The target, a DUF6998 domain-containing protein: MSDIQASTRREQEAVKHIVATIFSAQNALRDLAPQQRWAGMGNLLGDYGEFVALSNYNLRKGPSGADGYDAITSEGLKVQIKANHSSSSIGFRGEADLLLVLKIESSAEWKELYYGPFKPVKDKASYSKRDNKYTIPVAKLQQIAKPKS

The starting minibinder: NNSSSGNYTNEQLERAFNKIAAAARKQMAKLLKIGGYTDEEEEQIYEAFRAILRLFYKILLALSGGKWDFDFEAAEAEFEAFFRRLRQ

Predicted starting complex, target first:
């Protein structure tokens, strides 16, 4: 293993264990006081998902305030990143070339749910006028990702 | 009186803190067992976990309306002692 790969792996391990501890603390707060939203859980999940994506998918961070995407491939393609913890659906807005959806467990372990073209996902999503956003069930997202049989 | 803040017993608050402290100990121990960190890097890792404990102590204290009677300095010292035992 190269020194650069080992250093990157150590950083990812440290971040993962710290994030897992924060998730555990947030769950303890939710158990104690379930009527409170406990702000930061959603923000942390998204920030960790972005960290995972940038660390593992050869992506670089997009411009601050960019509409519809979070990262850029080495070829210049725009990527929207979504982190999913327990929701049965993914919500999104705007346009990108690619969509990356990561499943993030309470342990901060992660896996890829979808990495591919944005348009097929948007075409199969439902639109909510009230929330002004598209939503797709995780099960349907996984069907789009499946190889043909 | 109709607020959710200040309605928690010291036992409830302490139980919540103890879950958080146990998680921090468990995760820090797992991370340091993987190894490959310098002594300075291990100190930085320890400080990150300690900061988590302090943050959630402050949140729980605020939830109690500032009335929670908890010796956080003692808890912090115990966490440091645990860290030092991991490094021997």
């Amino acid at each position: 293993m190269s020194d650069i790969q080992a250093s990157t792996r150590r950083e990812q391990e440290a971040v993962k264990h710290i994030v897992a501890t924060i998730f555990s603390a947030q769950n303890a707060l939710r158990d104690l006081a379930p009527q409170q939203r406990w702000a930061g859980m959603g923000n942390l999940l998204g920030d960790y998902g972005e960290f995972v994506a940038l660390s593992n998918y050869n992506l670089r961070k997009g411009p601050s305030g960019a509409d519809g995407y979070d990262a850029i491939t080495s070829e210049g393609l725009k990527v929207q990143i979504k982190a999913n913890h327990s929701s049965s659906s993914i919500g999104f807005r705007g346009e990108a070339d690619l969509l990356l959806v990561l499943k993030i467990e309470s342990s901060a372990e992660w896996k890829e749910l979808y990495y591919g073209p944005f348009k097929p996902v948007k075409d199969k999503a439902s639109y909510s006028k009230r929330d002004n956003k598209y939503t797709i069930p995780v099960a349907k997202l996984q069907q789009i990702a499946k190889p043909k049989s | 009186n109709n607020s959710s803040s200040g309605n928690y017993t010291n036992e409830q608050l302490e139980r919540a803190f103890n879950k958080i402290a146990a998680a921090a100990r468990k995760q820090m121990a797992k991370l340091l067992k993987i190894g490959g960190y310098t002594d300075e890097e291990e100190e930085q890792i320890y400080e990150a976990f300690r900061a988590i404990l302090r943050l959630f102590y402050k949140i729980l204290l605020a939830l109690s309306g500032g009335k929670w009677d908890f010796d956080f300095e003692a808890a912090e010292a115990e966490f440091e002692a645990f860290f030092r035992r991991l490094r021997q």

The site is a mostly helical stretch of the target from R10 to W38. Hydrophobic side chains such as I18, I22, L29 and L32 run along it, with the polar E13, H17 and T21 toward one end. The binder meets it with its first two helices and nearby loops, and every substitution below is in the binder. All structures and outcomes here are computed predictions, and real binding may differ.

Would Q to W at position 12, L to I at position 60 and L to Y at position 63 together strengthen the binder's grip? No, the predicted grip weakens. Q12, in the first helix, only grazes target L32, while L60 and L63, in the second, rest against target L29 and W38 respectively. The variant cannot be placed reliably, and no one substitution can be blamed. The starting sequence remains the working design.

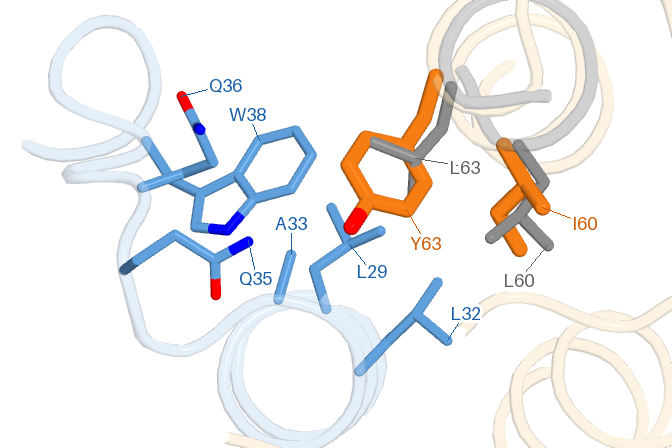
Positions 60 (L to I) and 63 (L to Y) appear with old side chains in gray, new ones in orange, and target residues including L29, L32 and W38 in blue. Each close-up shows one of several predicted models, with close polar atoms joined by dashes; the discussion ignores those that don't recur across predictions.

What happens with Y to H at position 8, A to S at position 24 and L to W at position 31? Predicted binding gets much weaker. Loop residue Y8 originally meets target L32; in the first helix, A24 brushes target T21, and L31 nestles against target E13, A14 and H17. Tryptophan may be too bulky at 31, but the new arrangement is uncertain and the other substitutions may contribute.

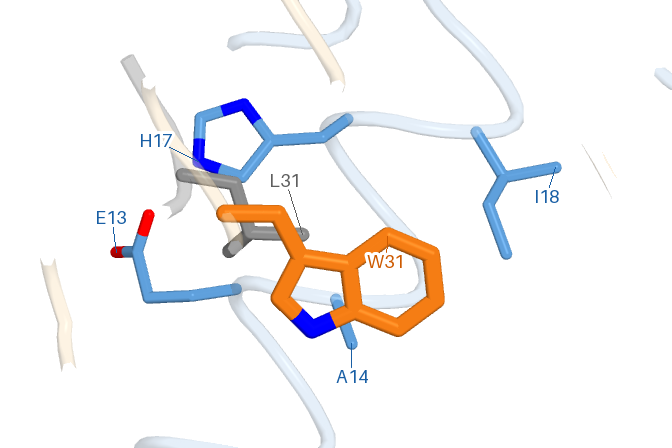
L to W at position 31 is shown with target E13, A14, H17 and I18.

Up, down or flat: where does binding go after Y to I at position 8? Flat, by prediction. Isoleucine lies against target L32 as tyrosine does, so this contact seems not to require a ring. The working design keeps Y8.

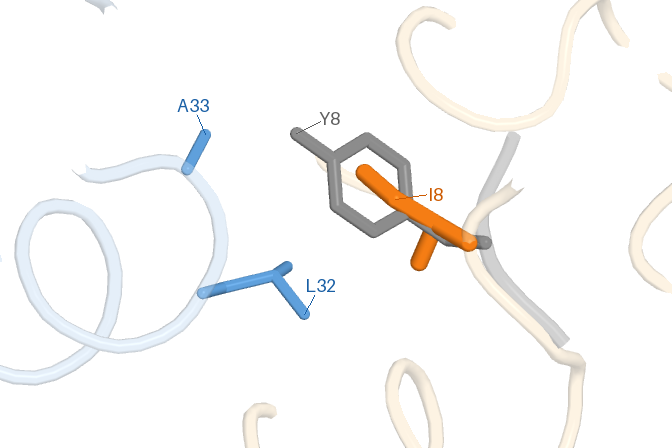
Y to I at position 8 is shown beside target L32 and A33.

How does K to Y at position 19 affect affinity? Predicted affinity decreases. K19, in the first helix, lightly touches target A28 and D31. Losing a positive charge near that aspartate could be the cost, though the tyrosine's placement is unresolved.

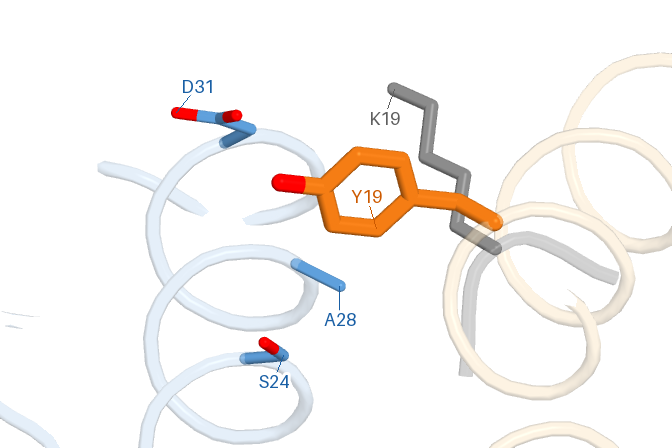
K to Y at position 19 appears with target S24, A28 and D31.

Would S to N at position 4, K to S at position 30 and L to Y at position 60 tighten the grip? No, the modelled grip is far weaker. Loop residue S4 has no lasting target contact, but K30 lies along target H17 and L60 against target L29. Serine may lose packing and tyrosine may crowd, but no trustworthy structure separates these possibilities.

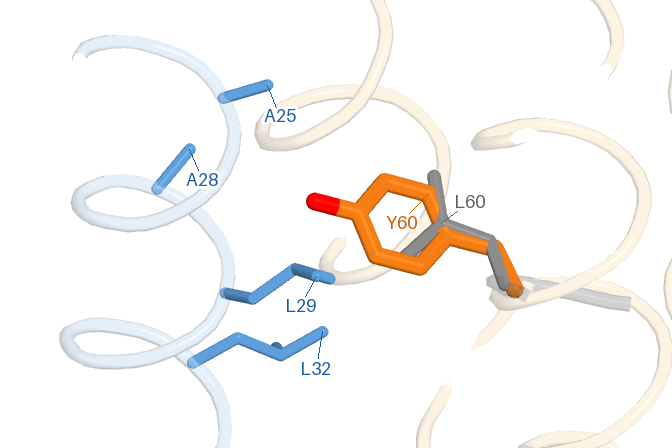
L to Y at position 60, overlaid on the earlier design's pose, is shown with target A25, A28, L29 and L32.

What happens if we go with Q to T at position 27? Binding is predicted to fall sharply. Q27, in the first helix, presses against target H17 and hydrogen-bonds to it. The variant's contacts are uncertain, but threonine is probably too short to do likewise, and its branching suits helices poorly.

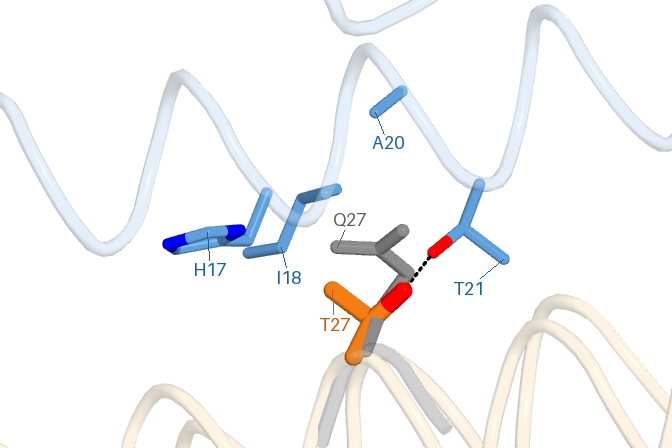
Q to T at position 27 appears with target H17, I18, A20 and T21.

Is binding up, down or flat after I to V at position 59? Down, in the prediction. I59 reaches from the second helix to target L29. Valine is a carbon smaller and may leave this hydrophobic contact loose, although there is no dependable structure to check.

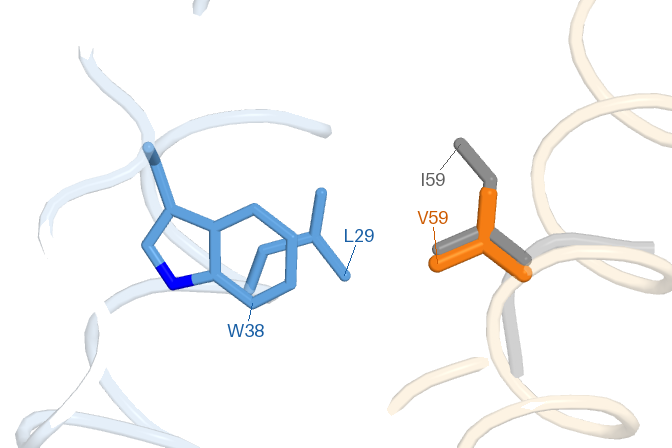
I to V at position 59 is shown near target L29 and W38.

What is the effect on affinity of Y to S at position 37? Computed affinity decreases. Y37, in the loop after the first helix, leans on target R10 and hydrogen-bonds to its backbone. Where serine settles is unclear, but it plausibly offers too little surface to replace the ring.

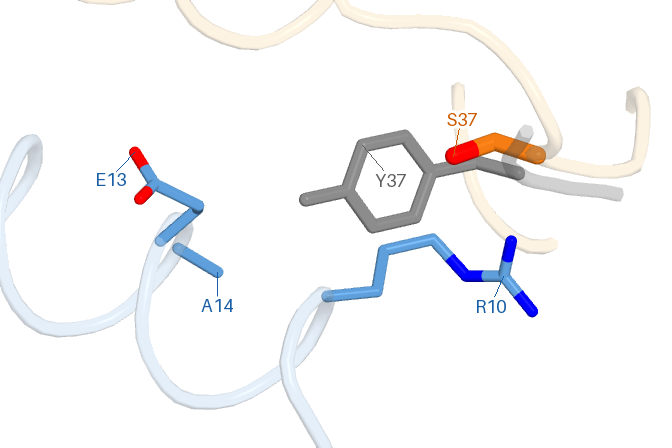
Y to S at position 37 appears beside target R10, E13 and A14.

Would F to L at position 49, I to F at position 59 and L to Y at position 60 strengthen the hold? No, the expected hold weakens greatly. All lie in the second helix, where F49 covers target H17, I18 and T21, and I59 and L60 meet target L29. Shrinking one part of this face while enlarging another may spoil the fit, though the resulting complex is too uncertain to tell.

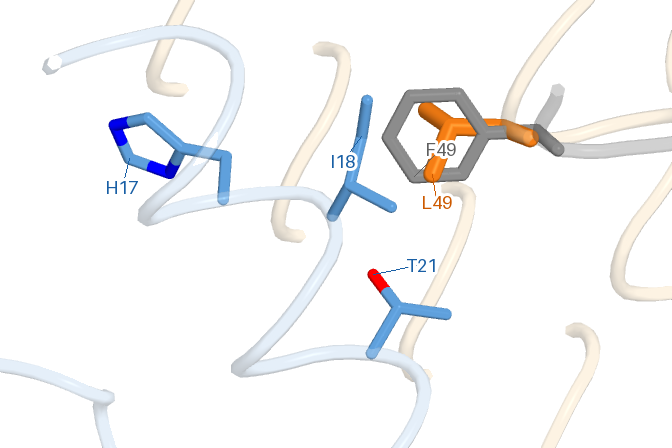
F to L at position 49 is shown with target H17, I18 and T21.

What happens to binding with Q to H at position 27? It is predicted to improve greatly. Histidine keeps the hydrogen bond and packing with target H17 and extends to target A20 and T21. Its flat, polar ring seems to offer both the reach that threonine lacks and a broader surface than glutamine. This becomes the working design.

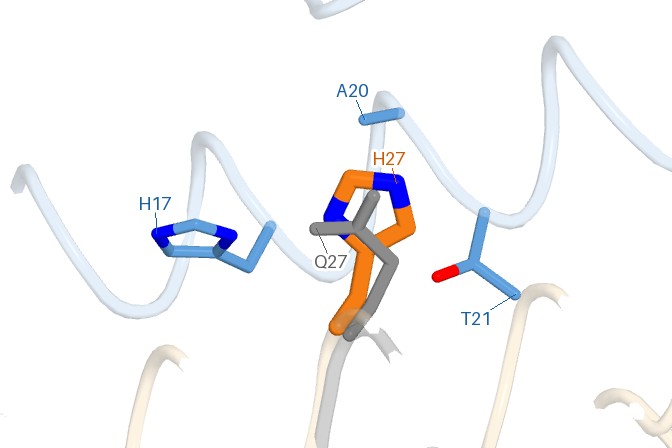
Q to H at position 27 appears with target H17, A20 and T21.

Up, down or flat after R to E at position 84? Predicted binding is flat. Neither side chain at this third-helix position engages the target consistently, which may be why reversing the charge matters little. R84 stays.

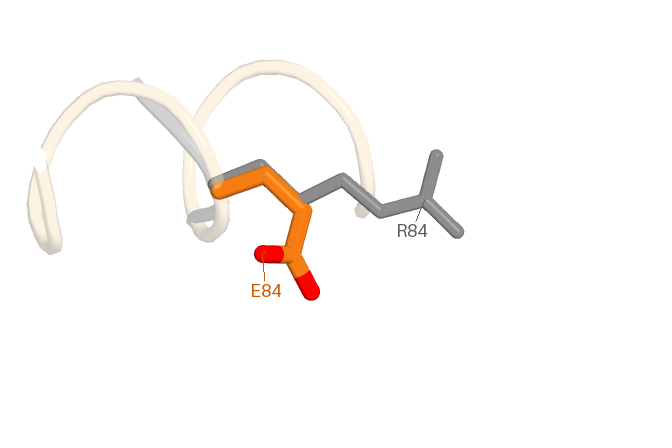
R to E at position 84 is shown, with no target residue near enough to draw.

How does affinity respond to L to K at position 31, F to L at position 56 and L to G at position 60? Modelled affinity drops steeply. In the working design, L31 meets target E13, A14 and H17, F56 spans target A25, L29 and M41, and L60 skims target L29 and L32. No reliable arrangement emerges; lost hydrophobic surface and a helix loosened by glycine are both possible causes.

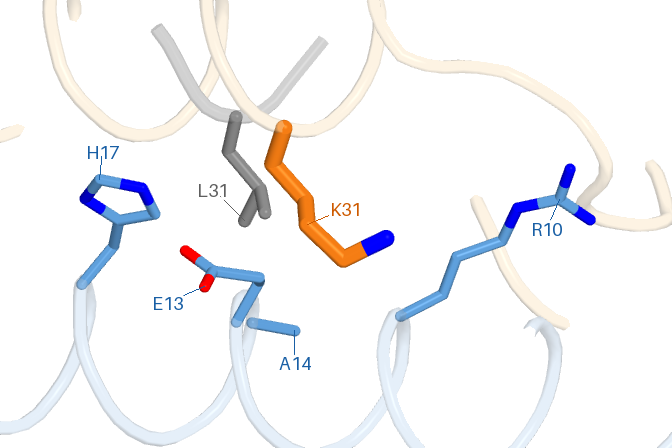
L to K at position 31 appears with target R10, E13, A14 and H17.

Would N to G at position 7, Y to F at position 37 and E to A at position 42 strengthen the grip? Yes, predicted binding strengthens. F37 still lies against target R10 but gives up the backbone hydrogen bond, which, taken with the serine result, suggests that the ring matters more than the hydroxyl. Positions 7, in a loop, and 42, in the second helix, make no persistent target contact before or after. The contacts do not explain the gain, and all three substitutions enter the working design together.

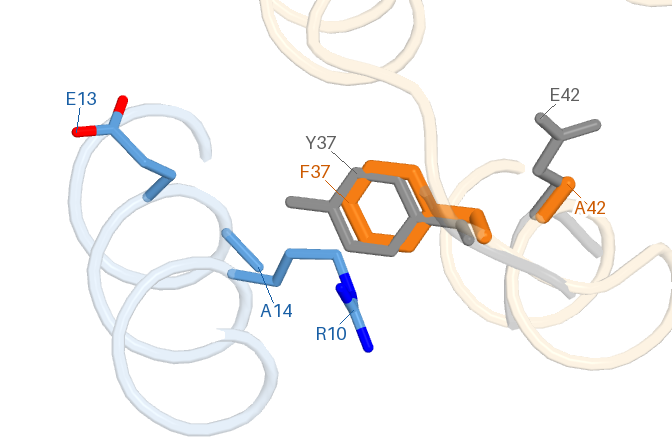
Y to F at position 37 and E to A at position 42 are shown with target R10, E13 and A14.

What happens if we try Y to W at position 8? Computed binding gets weaker. Tryptophan keeps the contact with target L32, adds a hydrogen bond to its backbone and reaches target A33. Elsewhere, however, binder K19 loses its packing against target A28, and binder F56 parts from target M41. The larger ring may gain locally while shifting the rest of the interface. Y8 stays.

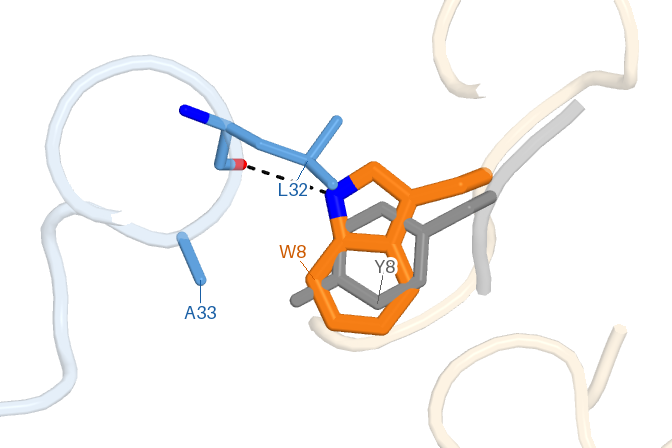
Y to W at position 8 appears beside target L32 and A33.

Does binding go up, go down or stay flat with L to K at position 55? Up, by prediction. This second-helix position has no stable target contact with either side chain, and binder F56 loses touch with target M41, so the contacts leave the gain unexplained. Lysine may simply suit an exposed position better. The working design takes on K55.

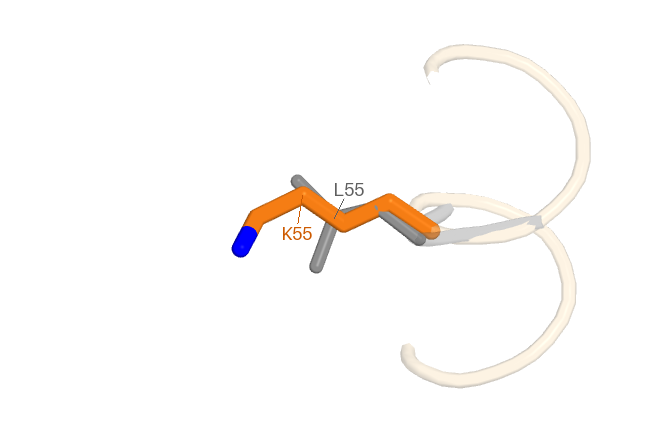
L to K at position 55 is shown, with no target residue close enough to include.

What does L to A at position 31 do to affinity? Expected affinity decreases. Alanine retains target H17 but no longer reaches E13 or A14. Binder I34, I45 and A48 gain contacts with target R10, A14 and I18 respectively, apparently without making up for the missing leucine. L31 stays.

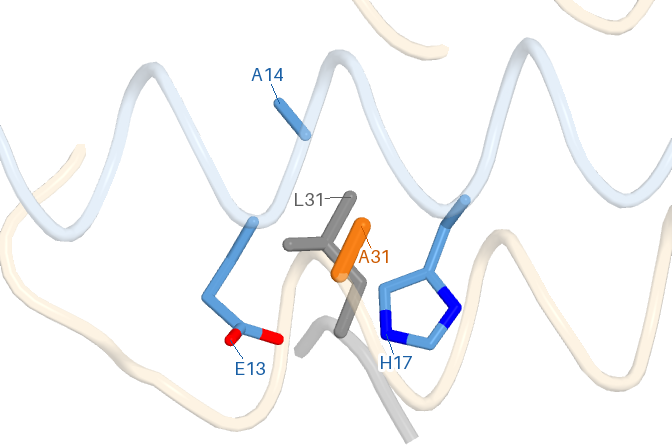
L to A at position 31 appears with target E13, A14 and H17.

Would L to M at position 31 strengthen the grip? No, the predicted grip is much weaker. Leucine fits against target E13, A14 and H17, whereas the methionine variant has no convincing placement. Since alanine also falls short, leucine's branched shape may matter beyond its hydrophobicity.

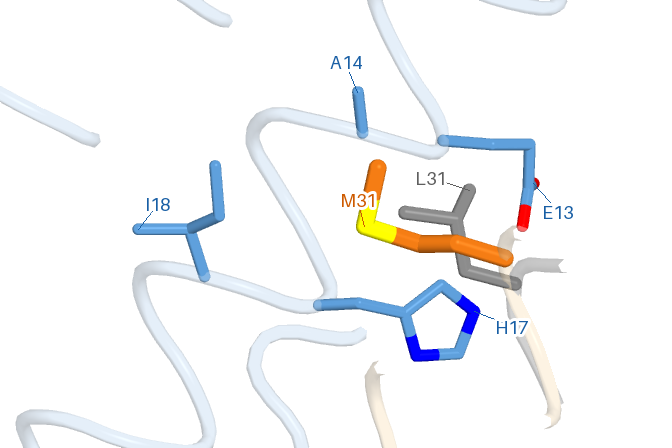
L to M at position 31 is shown with target E13, A14, H17 and I18.

The best design overall carries G7, H27, F37, A42 and K55, and is predicted to bind far better than the start, with a confidently modelled interface: NNSSSGGYTNEQLERAFNKIAAAARKHMAKLLKIGGFTDEEAEQIYEAFRAILRKFYKILLALSGGKWDFDFEAAEAEFEAFFRRLRQ

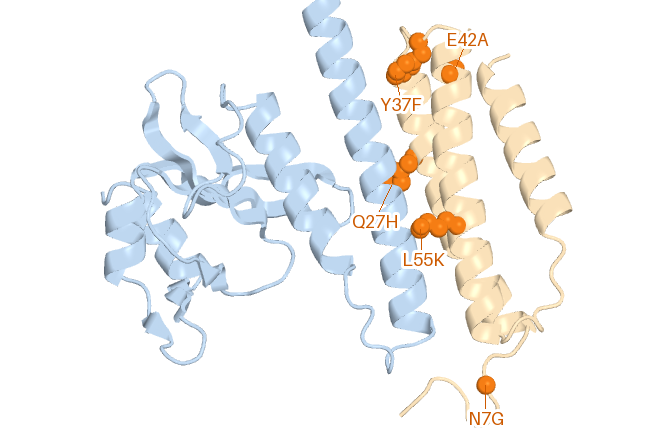
The whole final complex shows the target in pale blue and the binder in pale orange, with side chains that differ from the start as orange spheres.

So what does this target want from a binder? Around target H17, the predictions favor histidine at binder position 27, for hydrogen bonding and packing, and leucine at 31, with F49 alongside. They favor an aromatic ring at 37 against target R10, and lysine at 19, which forms a salt bridge with target D31 in the final complex. Along the hydrophobic stretch from target I22 to W38, the best design retains I20, I52, F56, I59, L60 and L63, though only I59 is tested alone. Tyrosine or isoleucine serves at 8, and lysine is preferred to leucine at 55, outside the contact surface. The predictions argue against shortening the side chains at 27, 31, 37 or 59, and against methionine at 31, tyrosine at 19 or tryptophan at 8.